# Side-chain changes in a minibinder against a tetratricopeptide repeat protein

A helical surface that mixes aromatic and aliphatic side chains with amides and lysines poses a chemical problem: a binder must cover the nonpolar patches without stranding the polar groups between them. The target here, a tetratricopeptide repeat protein from Alteromonadales, presents such a site to a 90-residue minibinder. All structures and outcomes below are computed predictions, not laboratory measurements.

Target sequence: MNQPPHYEKVLDLALEIVNAEDKTLEWQAYNQLNLICKTHENSDLDHPFQWETLGDYTRDPEKALPIYFKALNLASLKGFTDYIASINLAISEQYKELSNFDKAWEYANLAQESAVKLSNLSLKQEISEMLIELSKST

Starting binder: MSEEEKKIAEEVTEEVIKKVKEKGLSKDDMDEIIDIVVEVFAKYGVTDLDFILTIWGMILARLAILFGLEPDDFSDDDLKNLLRKLEEKQ

Modelled complex:
Amino acid sequence: MNQPPHYEKVLDLALEIVNAEDKTLEWQAYNQLNLICKTHENSDLDHPFQWETLGDYTRDPEKALPIYFKALNLASLKGFTDYIASINLAISEQYKELSNFDKAWEYANLAQESAVKLSNLSLKQEISEMLIELSKST
Amino acid sequence: MSEEEKKIAEEVTEEVIKKVKEKGLSKDDMDEIIDIVVEVFAKYGVTDLDFILTIWGMILARLAILFGLEPDDFSDDDLKNLLRKLEEKQ
């Protein structure tokens, strides 16, 4: 089964983070998301979806990268191609934010390779836009 | 989470923060803060793991603001200690 075990809760928490009107509300939702990830790490309830979502809302690229690499490793072990593509794109974005354009290029290409067989046109478009943007920086 | 559970989570969180302030506790007193949390969880009958994690996340957000910290400043060991002490009450 490829369904994330905490799919609905993780989505609800992401919406709470996005809609938070103050720091307390944002942090309590982020904390709950982090606790789901940490509590279920290396168990049957571990899944790349919750780790990728946690990374998406971790503002510091240097802190987000280890989270995304955890998600990537898990997605790779399970063969979840959709997650491999989206996570590689997210990693590329973090390296771009850190001005590591060589690594940003590398991971954007890995995202494209993983996305070849996918039907997710929105994700394919995002990957293409990143590659175009990075080609101007190299 | 139901409306009833939201109300309980907020009441538990407020009681914990009130007791932390009354005792003048700081970021260096996390073991004592965890003891307060265990006591208040017992008072409200908080035993479900998902509910425990929800309220703990709320408490950490409030403690971060109170202590001038960020969520990342709290140790993963604090969660482990909390869960261990909650099991000892069973």
């Amino acid at each position: 089964m490829n369904q994330p075990p905490h799919y609905e809760k993780v989505l609800d928490l992401a919406l709470e983070i996005v809609n938070a009107e103050d720091k307390t509300l944002e942090w309590q939702a982020y904390n709950q998301l982090n606790l789901i990830c940490k509590t279920h790490e290396n168990s049957d309830l571990d899944h790349p979806f919750q780790w990728e979502t946690l990374g998406d809302y971790t503002r510091d690229p240097e802190k987000a990268l280890p989270i995304y690499f955890k998600a990537l490793n898990l997605a790779s072990l399970k063969g979840f191609t959709d997650y491999i593509a989206s996570i590689n794109l997210a990693i590329s974005e973090q390296y771009k934010e850190l001005s590591n354009f060589d690594k940003a290029w590398e991971y954007a290409n890995l995202a494209q390779e993983s996305a070849v067989k996918l039907s997710n046109l929105s994700l394919k478009q995002e990957i293409s836009e990143m590659l175009i943007e990075l080609s101007k920086s190299t | 989470m139901s409306e009833e559970e939201k109300k309980i989570a907020e009441e538990v969180t407020e009681e914990v923060i009130k007791k932390v302030k009354e005792k003048g506790l700081s970021k260096d007193d996390m073991d004592e803060i965890i003891d307060i949390v265990v006591e208040v969880f017992a008072k409200y009958g908080v035993t479900d793991l998902d509910f425990i994690l929800t309220i703990w996340g709320m408490i950490l957000a409030r403690l971060a603001i109170l202590f001038g910290l960020e969520p990342d400043d709290f140790s993963d060991d604090d969660l482990k200690n909390l869960l261990r002490k909650l099991e000892e009450k069973q």

Each variant is made from, and compared with, the template, meaning the best design so far. Changed residues always belong to the binder.

## 1. Pro71→Ile

Loop residue Pro71 rests against target Trp27. With Pro71→Ile, predicted association deteriorates sharply. No reliable complex emerges, perhaps because isoleucine cannot reproduce proline's backbone constraint or its fit against the indole ring.

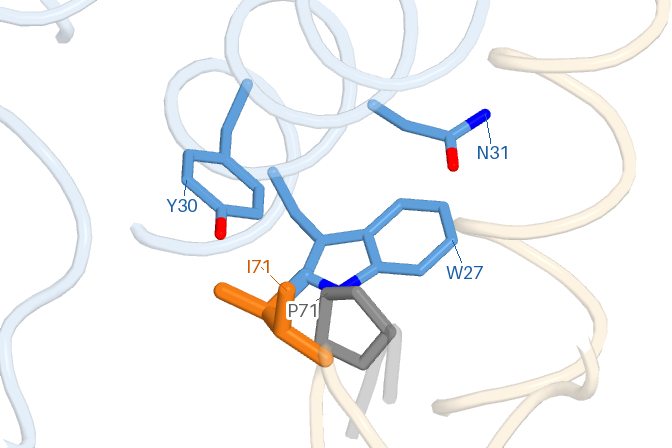
Pro71→Ile near target Trp27, Tyr30 and Asn31, with the old side chain gray, the new one orange and target residues blue. Dashes in these pictures mark polar contacts in a single prediction; a bond that most other predictions lack is treated as absent in the text.

## 2. Leu49→Val/Ala61→Met/Glu70→Asn

In helix 3, Leu49 grazes target Thr39 and Ala61 meets Trp27 and Gln28, while loop residue Glu70 contacts Trp27. For this combination, modelled binding gets much worse. The binder has no dependable placement. Crowding by methionine is plausible, but the changes cannot be separated.

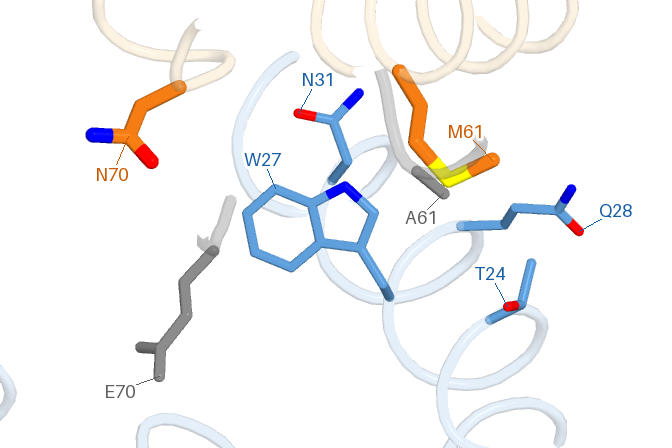
Ala61→Met and Glu70→Asn with target Thr24, Trp27, Gln28 and Asn31.

## 3. Gly57→Ala

Gly57, in helix 3, makes a backbone hydrogen bond to target Asn31. The expectation is that Gly57→Ala greatly strengthens binding, and this variant becomes the template.

Alanine keeps that bond and adds side-chain contact with Asn31 and Gln32. Its methyl group probably fills a small gap while stabilizing the helix. Binder Pro71 gains contact with target Tyr30, and binder Asp72 trades a salt bridge to Lys63 for a hydrogen bond to Tyr30. Binder Thr54 draws away from Gln32.

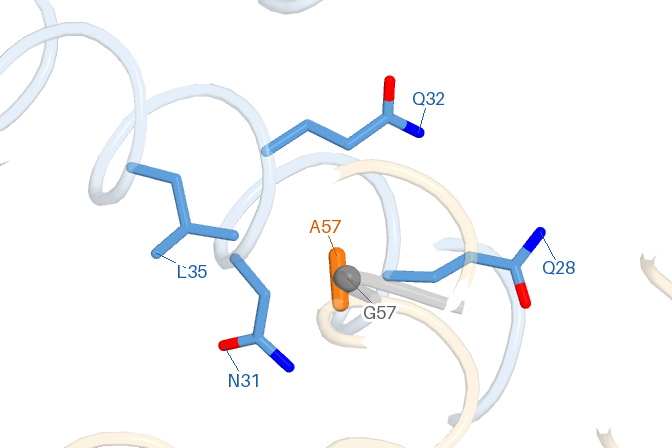
Gly57→Ala with target Gln28, Asn31, Gln32 and Leu35.

## 4. Thr54→Ala

Thr54, in helix 3, now only brushes target Gln32. If it becomes alanine, predicted binding goes down. Ala54 has no persistent contact, and binder Asp72 loses its hydrogen bond to target Tyr30. So marginal a starting contact does not readily explain the decline.

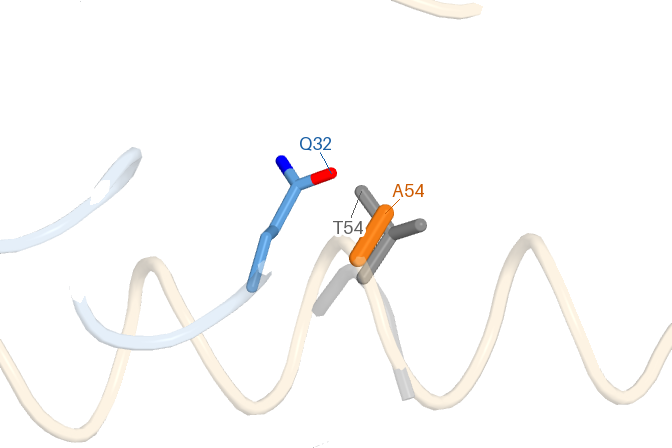
Thr54→Ala beside target Gln32.

## 5. Ala57→Phe/Ala61→Trp/Ile65→Trp

Along helix 3, Ala57 meets target Asn31 and Gln32, Ala61 meets Trp27 and Gln28, and Ile65 meets Lys23, Thr24 and Trp27. With these aromatic replacements, computed association deteriorates severely. No credible pose remains. Together, the rings probably keep the helix from approaching the target.

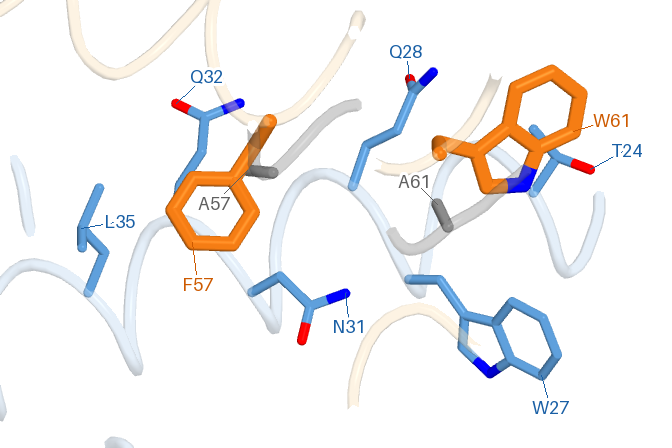
Ala57→Phe and Ala61→Trp with target Trp27, Gln28, Asn31 and Gln32.

## 6. Ala64→Gln

Ala64, in helix 3, lies against target Trp27. In the case of Ala64→Gln, predicted binding stays about where it was, and the template is unchanged. Glutamine retains the Trp27 contact and hydrogen-bonds to Asn31, but binder Asp72 loses its bond to Tyr30. Gain and loss may offset each other.

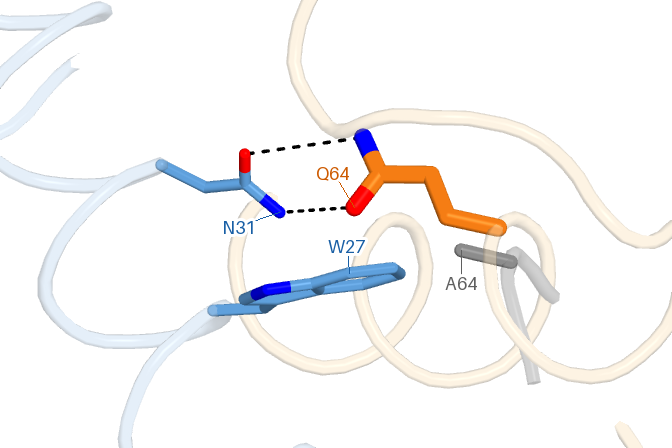
Ala64→Gln with target Trp27 and Asn31.

## 7. Trp56→Tyr

Trp56, in helix 3, covers target Leu35. Trp56→Tyr is expected to strengthen binding and is carried forward. Tyrosine still covers Leu35, while binder Leu49 gains contact with target Thr39 and binder Thr54 meets Gln32, forming a hydrogen bond. The smaller ring may let the helix settle closer.

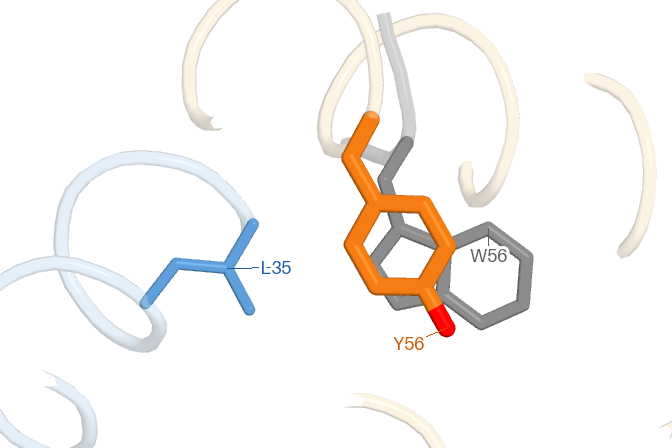
Trp56→Tyr against target Leu35.

## 8. Ile65→Ser

Ile65 sits against target Thr24 and Trp27. If serine takes its place, modelled binding goes down. Ser65 only skims both residues, suggesting that a short polar side chain covers this patch poorly.

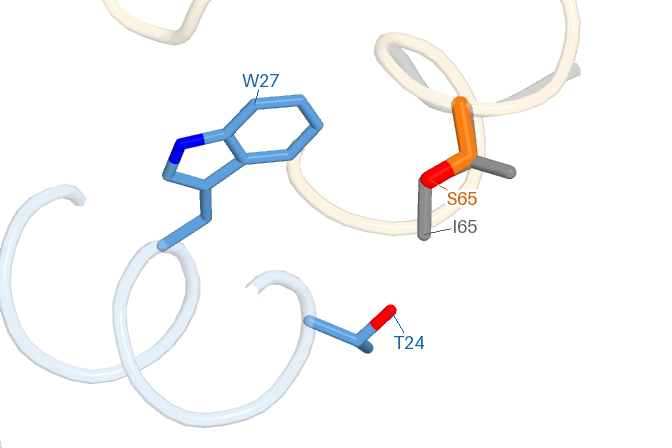
Ile65→Ser with target Thr24 and Trp27.

## 9. Thr54→Ala/Ala64→Gln/Asp72→Asn

In the current template, Thr54 hydrogen-bonds to target Gln32, Ala64 touches Trp27, and loop residue Asp72 again forms a salt bridge with Lys63. With these changes together, predicted association improves, and all three enter the template.

Gln64 keeps the Trp27 contact and bonds to Asn31, and binder Leu60 gains contact with target Leu35. Ala54 only grazes Gln32, and Asn72 lightly touches Tyr30, Asn34 and Lys63. The new contacts may outweigh the lost polar ones, but no single change can be credited. On an earlier template, Thr54→Ala alone was unfavorable and Ala64→Gln neutral, while Asp72→Asn is untested alone.

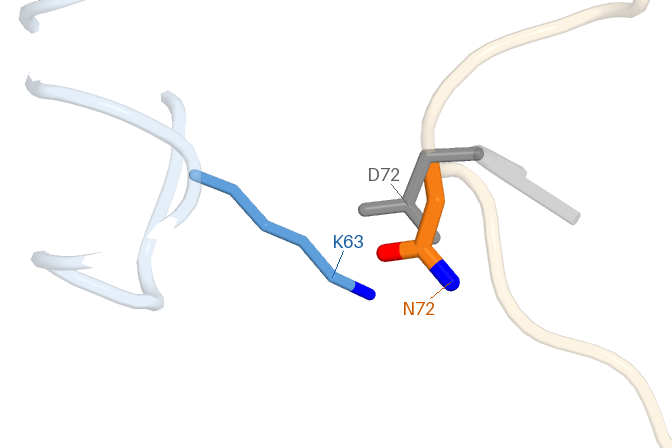
Asp72→Asn beside target Lys63.

## 10. Gln64→Ile/Glu70→Val/Asp73→Tyr

Gln64 engages target Trp27 and Asn31. In the loop, Glu70 brushes Trp27 and Asp73 has no lasting contact. For this set, computed binding gets worse.

Ile64 touches Trp27 but cannot replace the hydrogen bond to Asn31, and neither new loop residue engages the target steadily. Binder Leu60 and Pro71 lose their contacts with Leu35 and Tyr30, respectively. The added hydrophobicity apparently fails to offset these losses.

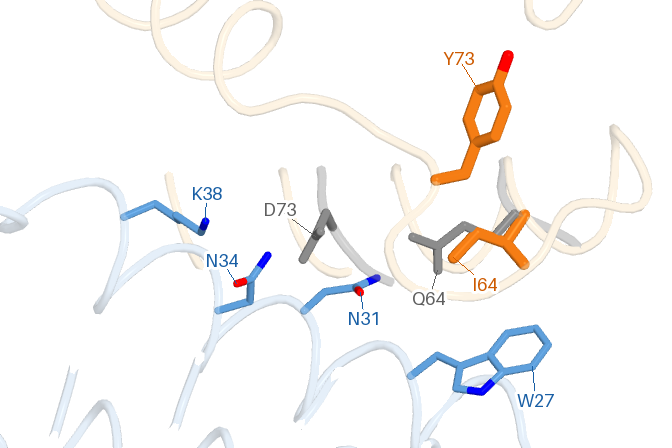
Gln64→Ile and Asp73→Tyr with target Trp27, Asn31, Asn34 and Lys38.

## 11. Ala57→Tyr/Glu70→Val/Leu79→Trp

Ala57 adjoins target Asn31 and Gln32, Glu70 skims Trp27, and Leu79, in helix 4, contacts Leu35 and Lys38. The prediction is that these changes greatly weaken binding. No convincing complex forms. As in variant 5, a ring at position 57 may be too large, though the other changes could contribute.

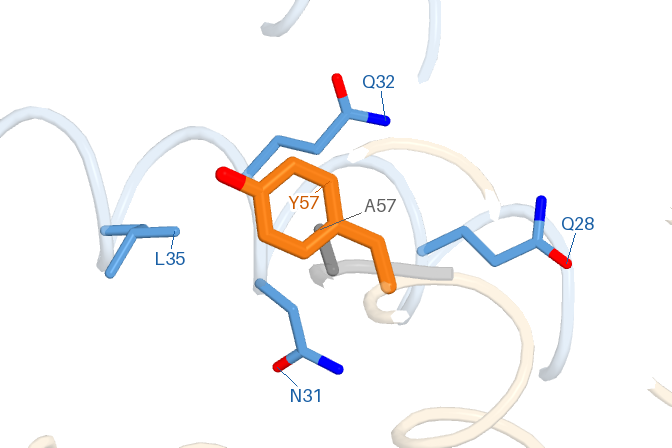
Ala57→Tyr with target Gln28, Asn31, Gln32 and Leu35.

## 12. Leu60→Val/Ala61→Leu/Leu83→Val

In helix 3, Leu60 meets target Leu35 and Ala61 meets Trp27 and Gln28, while Leu83, in helix 4, grazes Thr39. If all three are changed, predicted binding drops steeply. The binder's placement becomes uncertain. This again suggests limited room at position 61, although shortening the leucines may also matter.

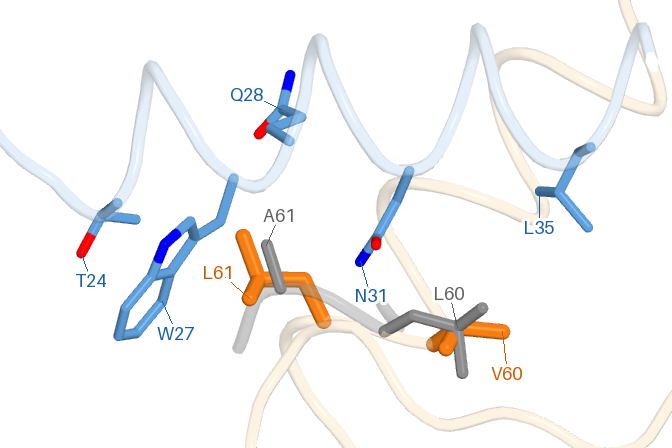
Leu60→Val and Ala61→Leu with target Trp27, Gln28, Asn31 and Leu35.

## 13. Leu53→Val

Leu53, in helix 3, spans target Leu35 and Thr39. With Leu53→Val, modelled association roughly holds, and the template keeps leucine. Valine retains Leu35 but loses Thr39, suggesting that the latter contact is dispensable at this position.

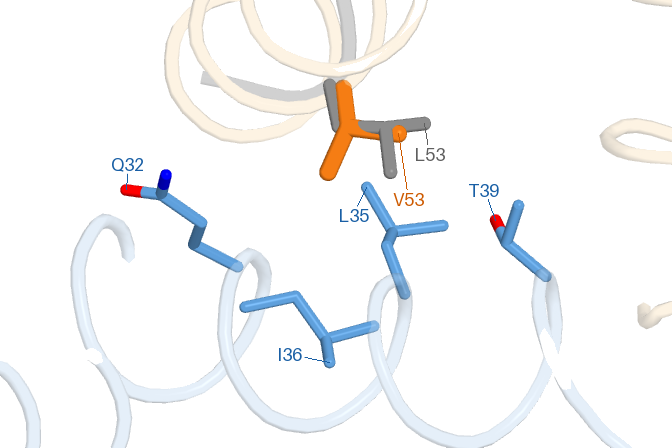
Leu53→Val with target Gln32, Leu35, Ile36 and Thr39.

## 14. Leu60→Pro

Leu60 lies against target Leu35 from within helix 3. For Leu60→Pro, predicted binding gets far worse. No trustworthy pose results. Proline removes the leucine's nonpolar reach and, lacking a backbone NH, probably distorts the main binding helix.

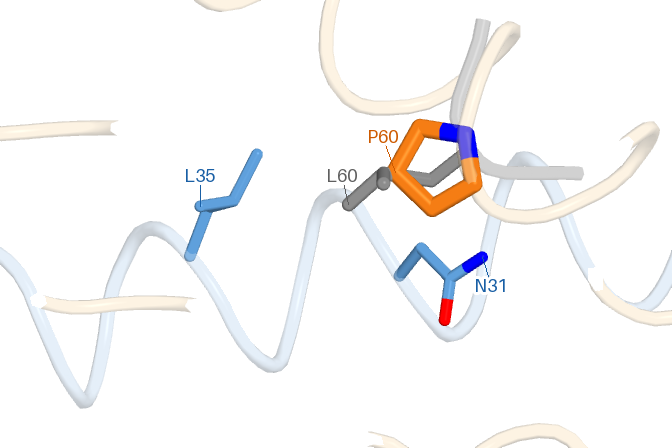
Leu60→Pro with target Asn31 and Leu35.

## 15. Tyr56→Trp

Tyr56 covers target Leu35. Restoring tryptophan is expected to weaken binding. Trp56 still reaches Leu35, but binder Leu60 loses that residue and binder Leu79 loses its contact with target Lys38. Consistent with variant 7, the larger ring appears to hinder neighboring contacts.

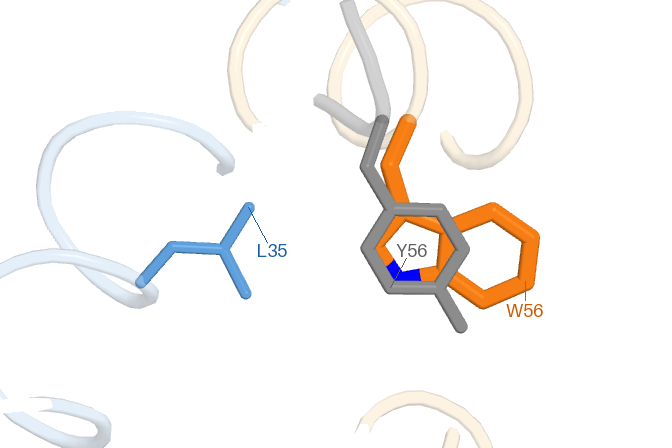
Tyr56→Trp against target Leu35.

## 16. Leu60→His

Leu60 makes a nonpolar contact with target Leu35. If histidine is substituted, computed binding falls sharply. His60 leaves Leu35 and only brushes Asn31. Binder Phe74 picks up Leu35, while binder Leu79 loses contact with Lys38. A polar imidazole is probably a poor substitute for leucine in this hydrophobic cluster.

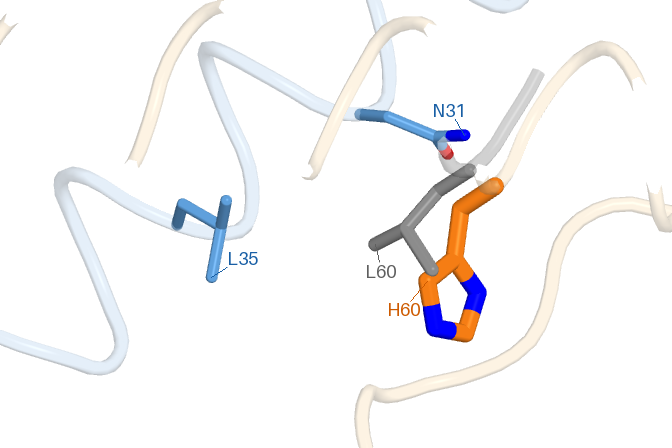
Leu60→His with target Asn31 and Leu35.

## What the predictions favor

The best design is variant 9, which carries Thr54→Ala/Trp56→Tyr/Gly57→Ala/Ala64→Gln/Asp72→Asn. It is predicted to bind far better than the starting binder, and its interface is modelled with confidence.

Final binder: MSEEEKKIAEEVTEEVIKKVKEKGLSKDDMDEIIDIVVEVFAKYGVTDLDFILAIYAMILARLQILFGLEPNDFSDDDLKNLLRKLEEKQ

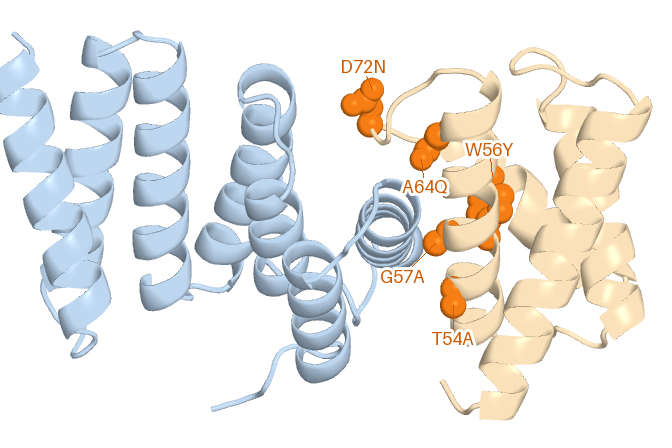
The final complex, with the target pale blue, the binder pale orange and side chains that differ from the start shown as orange spheres.

The predictions favor a closely fitted helix 3 that covers target Trp27 and Leu35. Around Leu35, they prefer leucine at binder position 60 and tyrosine over tryptophan at 56, while 53 accepts leucine or valine. Binder Leu79 completes this cluster, and nearby Asp76 forms a salt bridge with target Lys38, although neither is tested alone.

Around target Trp27, they favor binder Pro71 and a nonpolar side chain such as isoleucine at 65. Glutamine at 64 offers a hydrogen bond to Asn31, but appears in an improved design only alongside other changes. Facing Asn31 and Gln32, alanine at 57 gives the largest predicted gain, and the best design also keeps alanine at 61.

The changes to avoid are proline or histidine at 60, serine at 65 and isoleucine at 71. Bulky side chains at 57 and 61 also look unfavorable, though that evidence comes entirely from combined changes.